# Side-chain choices in a nanobody against a glutamine amidotransferase domain-containing protein

The target is a glutamine amidotransferase domain-containing protein, possibly just one domain of it: MKVDTILVFDFGGQYCHLIARRVRENHVYSEIVPYDTTTEEIVRLKEKFNIKGIILSGGPLEVYAESSPKLDKKILDLGIPILGIS

The binder starts as this nanobody, numbered sequentially along its chain: QVQLQESGGGLVQAGGSLRLSCTTSGFTNILVVISWFRQAPGEEREFVGEILAILGMTRYADSVKGRFTISRDNAKNTFYLQMNSLKTEDTAVYYCARLKNLNALTSDPSAYDPWGQGTQVTVSS

Predicted starting complex, target first:
Amino acid sequence: MKVDTILVFDFGGQYCHLIARRVRENHVYSEIVPYDTTTEEIVRLKEKFNIKGIILSGGPLEVYAESSPKLDKKILDLGIPILGIS
Amino acid sequence: QVQLQESGGGLVQAGGSLRLSCTTSGFTNILVVISWFRQAPGEEREFVGEILAILGMTRYADSVKGRFTISRDNAKNTFYLQMNSLKTEDTAVYYCARLKNLNALTSDPSAYDPWGQGTQVTVSS
Repeated sequence: MKVDTILVFDFGGQYCHLIARRVRENHVYSEIVPYDTTTEEIVRLKEKFNIKGIILSGGPLEVYAESSPKLDKKILDLGIPILGIS
Repeated sequence: QVQLQESGGGLVQAGGSLRLSCTTSGFTNILVVISWFRQAPGEEREFVGEILAILGMTRYADSVKGRFTISRDNAKNTFYLQMNSLKTEDTAVYYCARLKNLNALTSDPSAYDPWGQGTQVTVSS
């Protein structure tokens, strides 16, 4: 049985662990992952976890843009809700 | 189906307080952004504020910052707009709405669906 999980992408902001803690306080599992985590890595995580959302935390706002070269754009095609926080 | 319903509107004197409720049902996503908007007669809908439910993070329009507070209850099916120090210019129909696409937070009403039916707030001088 897979646990509901929110992934927190670490773009170097100081709040990634606080965000993950807030998610856990709402009884949802959370993992902090490197900002350059690939779609293939997320697909592997989906084998173990029920990935219900992705939070992009930290960095300049341009990093969160769909055209940003730092984010693997294929992630947008996974059908997982994505939220950017500056 | 996803639905929102506002309540708690009414007549209040300037300087007074009022709390609006937004009751939600049918939400399946854990990441949810609920925003409050308002619309005075003959005007377009104006962003009031937002809450990212799971984190409790809020953002407010400059015109209401410091006077209005958005929160949610422990059951997580009701969101509140606490309005303090009300002014006559706060008179409007107030709506709650869900952000459709979480890729970027926005105050653009076209990014929201569904909407509640609205509740009237009237502030008398």

All structures and binding effects here are predictions from a model, and experiments might show something different.

## CDR1 and CDR2 at the target's strands

Binder Leu31, in CDR1, rests against the target's Ile6, Gly53, Ile55 and Pro81. What does the mutation L31D do?

The candidate comes out far behind the starting design in the prediction, and the model cannot place it reliably on the target. Aspartate probably pays heavily for shedding water among nonpolar neighbours that offer its charge no partner.

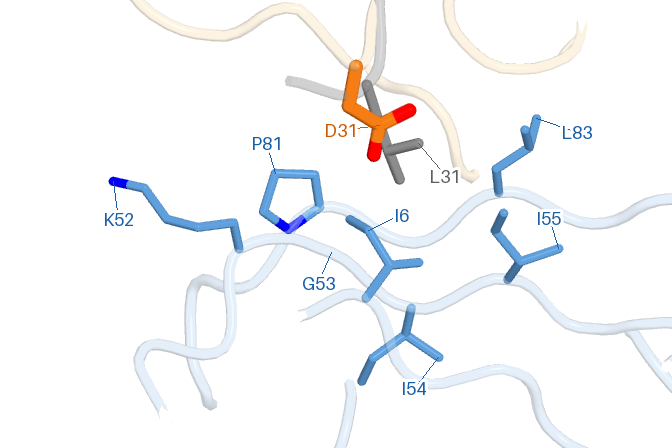
L31D laid onto the earlier design's pose, with the old side chain gray, the new one orange and target residues, including Ile6, Ile55 and Pro81, blue. The close-ups each come from a single predicted structure, whose polar contacts are dashed; only those that persist from model to model count as bonds in the text.

How does L31I fare in place of the same leucine, beside target Ile6, Gly53, Ile55 and Pro81?

It is predicted to bind about as well, so the starting design remains the parent sequence, on which the next mutation is made. Ile31 keeps target Ile6 and Gly53 and trades Ile55 and Pro81 for Leu83, while binder Met57 loses target Ile85. The site seems to accept either shape of this hydrocarbon side chain.

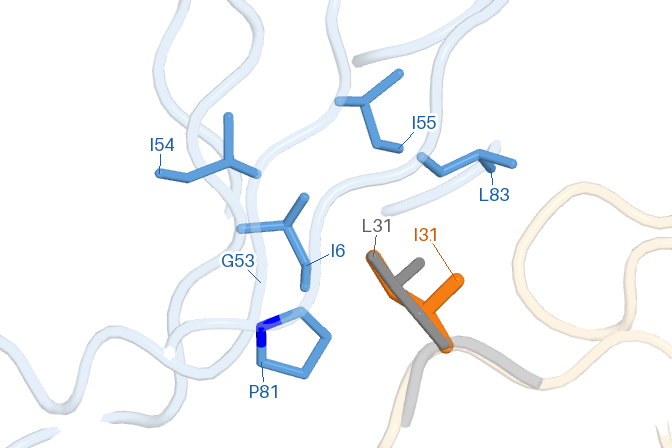
L31I among target Ile6, Gly53, Ile55, Pro81 and Leu83.

In CDR2, binder Leu52 leans on Leu83 in a target strand. Does L52I make a difference?

The modelled interface improves greatly, and L52I enters the parent sequence. Ile52 reaches both target Leu83 and Ile85. Elsewhere, binder Leu55 gains target Ile55, and binder Ile30 loses target Asp4. Moving the branch closer to the backbone may fit this strand better without adding bulk.

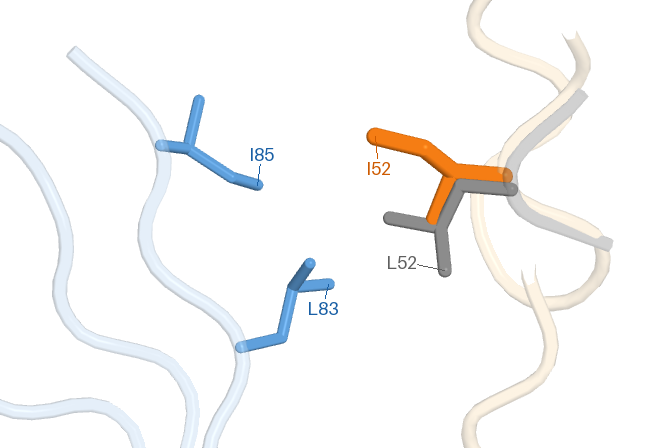
L52I beside target Leu83 and Ile85.

Binder Val33, in CDR1, only grazes target Leu83. What follows from lengthening it with V33M?

The calculation strongly disfavors this candidate. Met33 finds no lasting target contact, and binder Leu55 loses target Ile19. The longer side chain may disturb the neighbouring CDR2 loop.

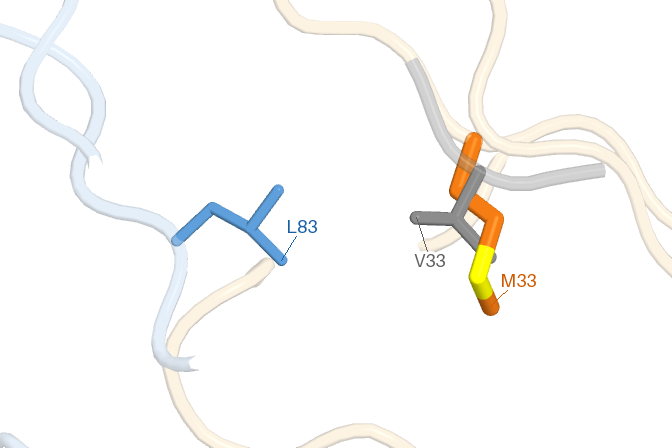
V33M near target Leu83.

## CDR2 at the target's helix

Binder Leu55 touches the target's helical Ile19 and strand residue Ile55, and its backbone hydrogen-bonds to target Arg22. What happens with L55R?

Predicted binding is far worse, and no dependable arrangement of the complex emerges. A long, charged side chain is probably a poor match for two isoleucines, and target Arg22 may also repel it.

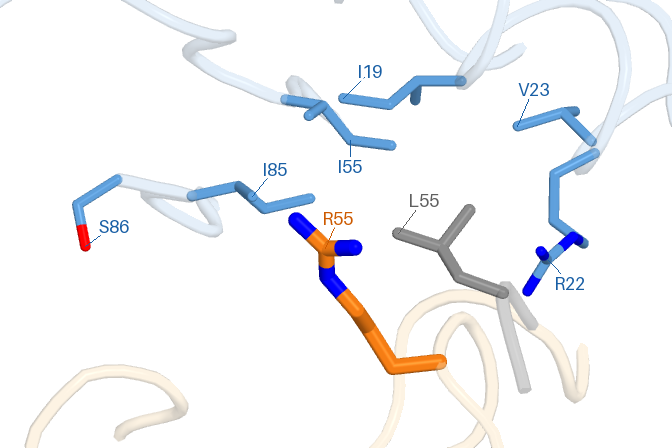
L55R with target Ile19, Arg22, Val23 and Ile55.

L55F puts an aromatic ring where that leucine meets target Ile19 and Ile55. How does it compare with the parent sequence?

It comes out far behind in the prediction, again with an uncertain placement. Hydrophobicity alone appears insufficient, perhaps because the rigid ring is too bulky for the space between helix and strand.

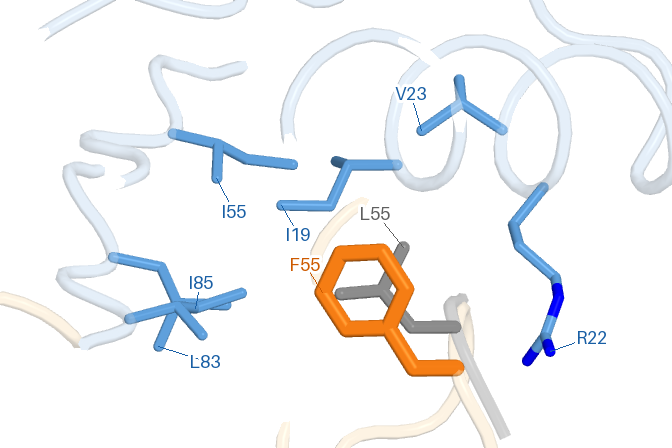
L55F with target Ile19, Arg22, Ile55 and Leu83.

Binder Ile54 lies against Val23 and Asn26 of the target helix, with a backbone hydrogen bond to Asn26. What is the effect of I54V?

The modelled interface deteriorates, so isoleucine stays. Val54 retains the hydrogen bond and target Val23, but its packing shifts from Asn26 to Val28. The smaller side chain may fill this spot less completely.

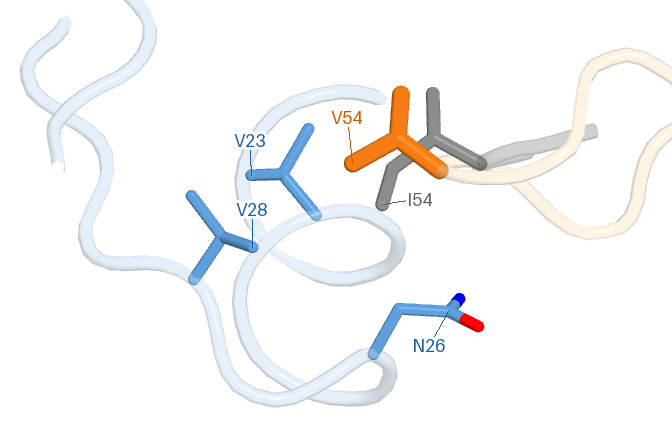
I54V beside target Val23, Asn26 and Val28.

## CDR3 at the strand edge and CDR2 at the helix

Binder Leu105, in CDR3, makes only glancing contact with target Leu83 and Gly84. How is L105R received?

The prediction is essentially unchanged, and the parent sequence keeps leucine. Arg105 lies along target Leu83 and hydrogen-bonds to the Gly84 backbone, while binder Ile30 regains target Asp4. The cost of partly removing arginine from water may offset these contacts.

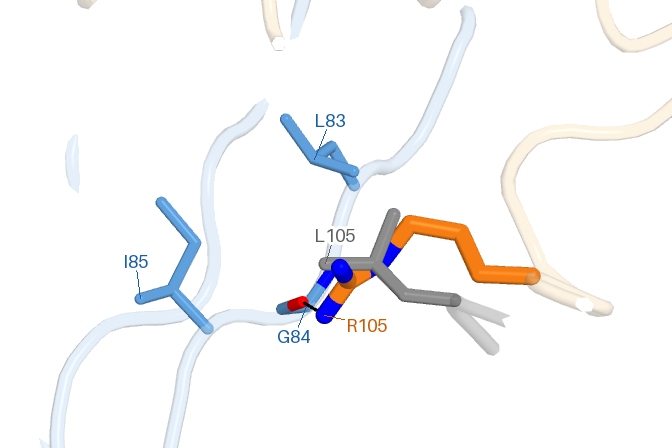
L105R along target Leu83, Gly84 and Ile85.

Binder Gly56, in CDR2, just brushes target Arg22. What comes of giving it a side chain with G56T?

This candidate is favored by the calculation and becomes the parent sequence. Thr56 hydrogen-bonds to target Asn26 and, through its backbone, to Arg22. Those bonds to the helix's polar residues plausibly outweigh the packing lost between binder Ile52, Ile54 and Leu55 and target Leu83, Asn26 and Ile55, respectively.

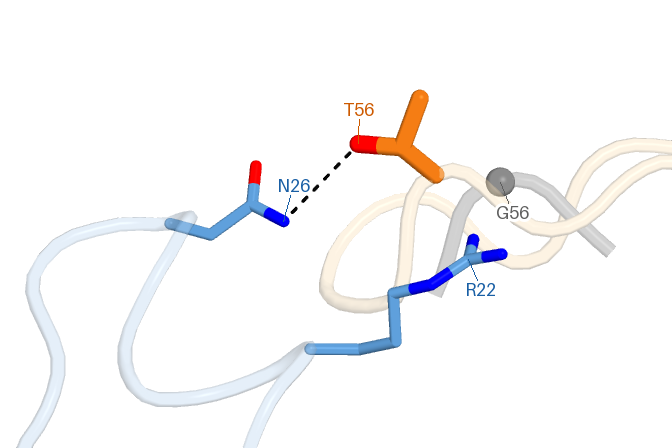
G56T beside target Arg22 and Asn26.

In CDR3, binder Asn103 lightly touches target Ile82 and Gly84. Does shortening it with N103S matter?

The two sequences come out about level in the prediction, and asparagine is retained. Ser103 settles against target Tyr64, a new contact that brings no evident advantage.

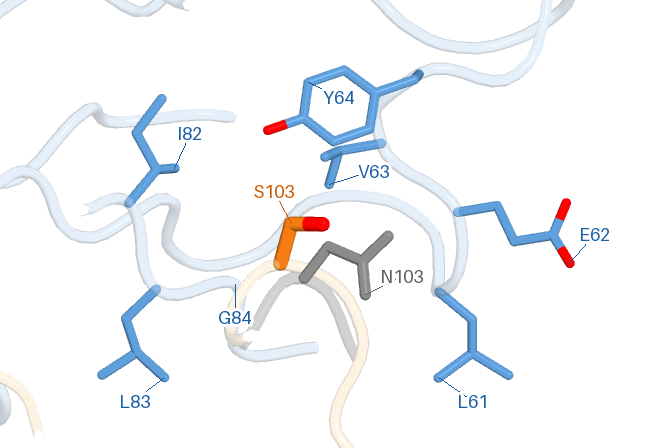
N103S with target Tyr64, Ile82 and Gly84.

Binder Leu55 now sits against target Ile19 and Arg22, still with its backbone bond to Arg22. What does L55V do?

Predicted binding stays about the same, and the mutation is not carried forward. Val55 keeps both interactions with target Arg22 but lets go of Ile19, while binder Ile52 picks up target Ile85. A smaller aliphatic side chain apparently fits without crowding.

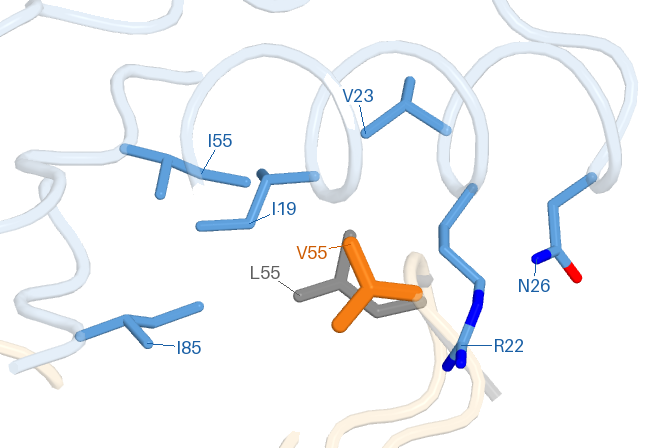
L55V near target Ile19, Arg22 and Ile85.

L55Q replaces the same leucine, next to target Ile19 and Arg22, with a neutral amide. How does this candidate fare?

It is heavily disfavored by the calculation, which finds no trustworthy binding position. Glutamine is close to leucine in volume, so its polarity is the likelier problem.

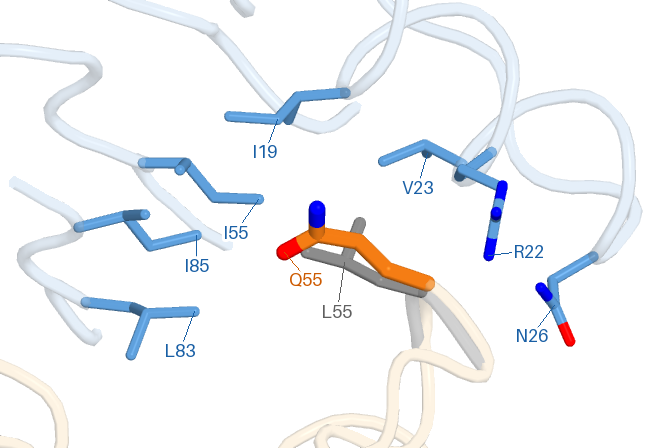
L55Q laid onto the earlier design's pose, near target Ile19, Arg22, Val23 and Ile55.

## CDR1 around the target's Pro81

Binder Asn29 contacts Pro81 in a target loop. What results from stiffening CDR1 with N29P?

The modelled interface is neither better nor worse, so Asn29 stays. Pro29 has no persistent target contact. Binder Ile30 gains target Asp4 and Ile6, and binder Lys76 hydrogen-bonds to the target's Asn26 backbone, but binder Thr56 loses its bond to target Arg22. These shifts may cancel.

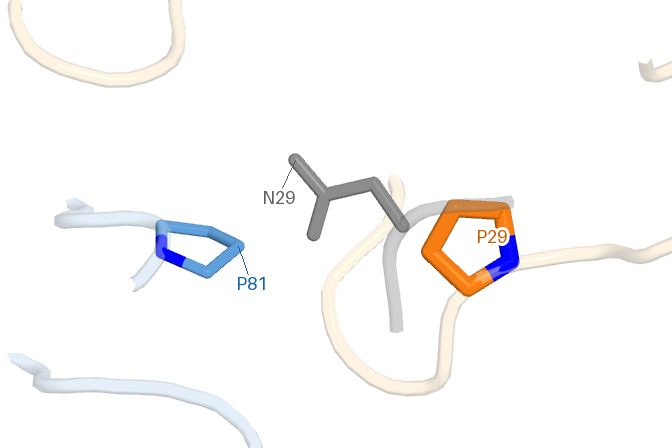
N29P beside target Pro81.

And if N29D places a negative charge where that asparagine meets target Pro81?

The calculation shows no real preference, leaving the parent sequence as it is. Asp29 holds no stable contact with the target, while binder Ile30 gains target Asp4. Both mutations at position 29 suggest that its contact with Pro81 is dispensable.

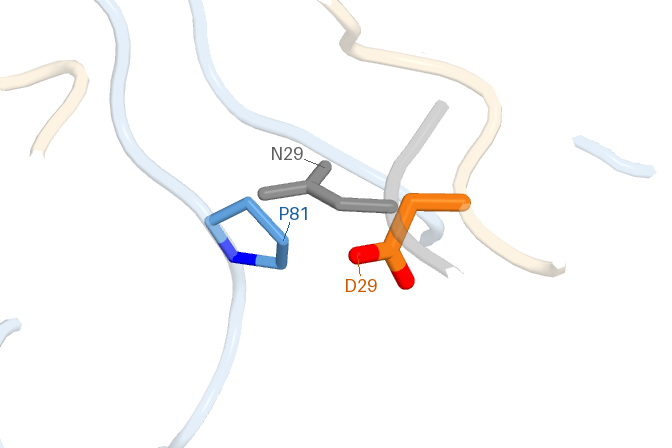
N29D beside target Pro81.

Binder Leu31 currently meets target Gly53, Pro81 and Ile82. What does the polar but uncharged L31N do?

The candidate is predicted to bind far worse. Asn31 only skims the surrounding residues, binder Asn29 loses target Pro81, and binder Leu55 loses its packing against target Ile19 and Arg22. Taken with L31D and L31I, this suggests that the site needs nonpolar bulk, and that avoiding charge is not enough.

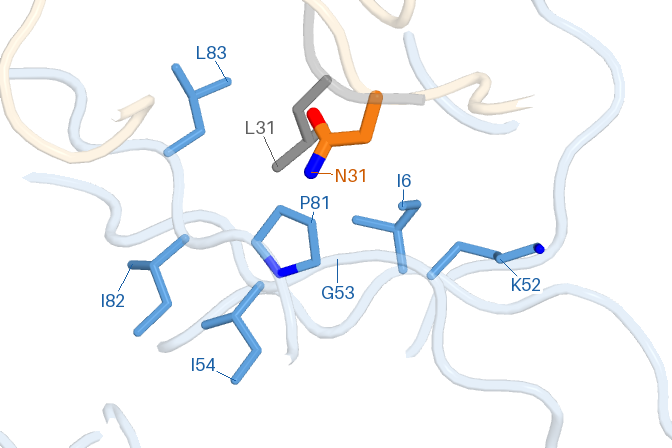
L31N among target Ile6, Gly53, Pro81 and Ile82.

## Contacts across the CDR loops

Back in CDR2, what happens when L55H replaces the leucine lying against target Ile19 and Arg22?

The modelled interface deteriorates sharply, and the binder's position becomes uncertain. Histidine combines a rigid ring with polarity, and the other mutations here suggest that neither suits this site.

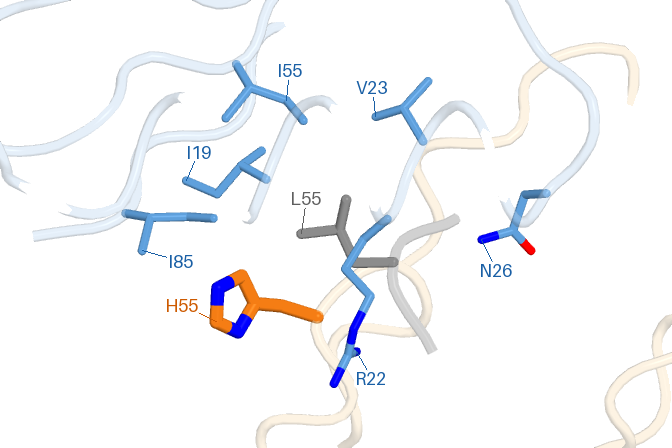
L55H with target Ile19, Arg22, Val23 and Ile55.

Binder Leu102, in CDR3, touches target Leu83 and shares a backbone-to-backbone hydrogen bond with Gly84. What is the effect of L102N?

It comes out ahead in the prediction and joins the parent sequence. Asn102 bonds to the backbone of target Ile82 through both its own backbone and its side chain. Binder Ile30, Val33 and Ile52 also gain target Ile6, Leu83 and Ile85, respectively. An amide can satisfy exposed backbone groups on a strand edge, which may help seat the other loops.

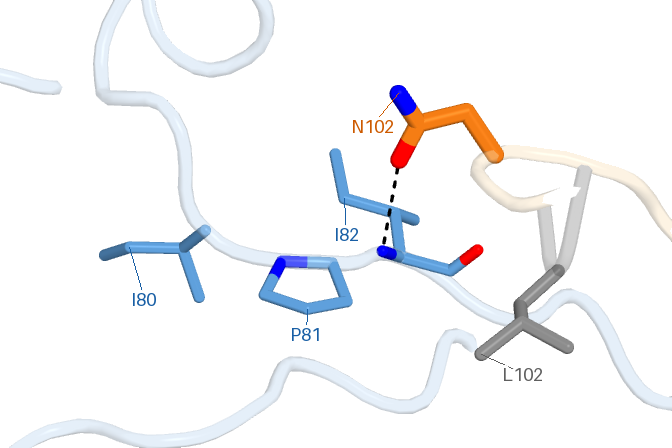
L102N, with the old binder laid onto the new pose, beside target Ile80, Pro81 and Ile82.

In CDR1, binder Ile30 nestles against target Ile6, Val28 and Lys52. How does the larger side chain of I30Y fare?

Predicted binding hardly moves, and isoleucine is kept. Tyr30 preserves those contacts and adds packing and a hydrogen bond with target Asp4, while binder Ile54 gains target Val23. There seems to be room for a ring, though the contacts do not explain the lack of benefit.

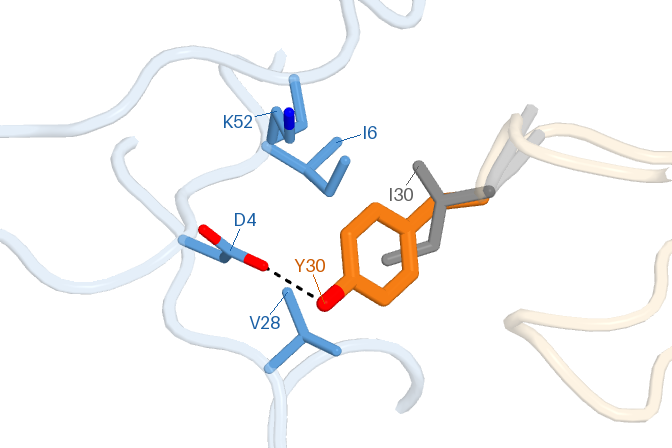
I30Y among target Asp4, Ile6, Val28 and Lys52.

Binder Leu105 now rests on target Leu83 and Ile85, and its backbone pairs with that of Gly84. What does L105I change?

The candidate roughly ties with the parent sequence in the prediction and is not adopted. Ile105 keeps target Leu83 and the backbone bond but gives up Ile85. Binder Ile54 gains target Val23, and binder Leu31 loses target Ile6. As with L105R, the exact side chain seems to matter little.

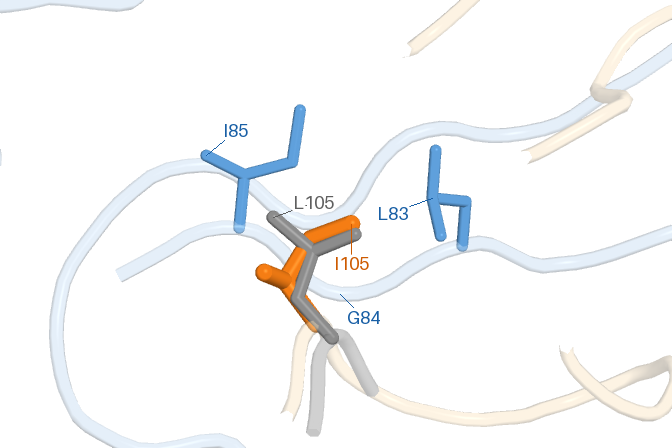
L105I along target Leu83, Gly84 and Ile85.

## The interface as a whole

The best design carries L52I, G56T and L102N. It is predicted to bind far better than the start, with a confidently modelled interface.

Its sequence is: QVQLQESGGGLVQAGGSLRLSCTTSGFTNILVVISWFRQAPGEEREFVGEIIAILTMTRYADSVKGRFTISRDNAKNTFYLQMNSLKTEDTAVYYCARLKNNNALTSDPSAYDPWGQGTQVTVSS

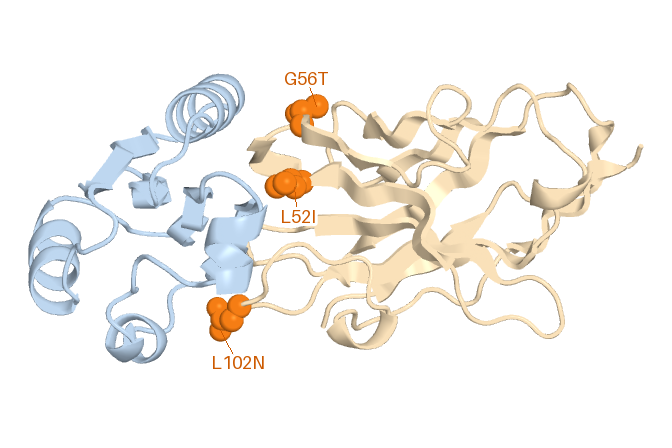
The final complex, with the target pale blue, the binder pale orange and the side chains changed by L52I, G56T and L102N as orange spheres.

The predictions favor aliphatic side chains on this target's nonpolar surface, anchored by binder positions 31 and 55. Position 31 faces target Ile6, Gly53, Ile55, Pro81 and Leu83, and accepts leucine or isoleucine. Position 55 faces Ile19, Arg22 and Val23 on the target helix, and accepts leucine or valine. Shape matters nearby too: isoleucine is strongly preferred to leucine at binder position 52, and preferred to valine at 54.

Polar side chains are favored at particular sites with hydrogen-bond partners. Binder Thr56 suits the polar side of the helix, by target Arg22 and Asn26. Binder Asn102 suits the strand edge, where the backbones of binder residues 102, 103 and 105 pair with target Ile82 and Gly84. Binder positions 29, 30, 103 and 105 tolerate the mutations tried without gaining from them, even when new contacts appear.

The calculations argue most strongly against charged or polar side chains at binder positions 31 and 55, rings at 55, and the longer methionine in place of Val33.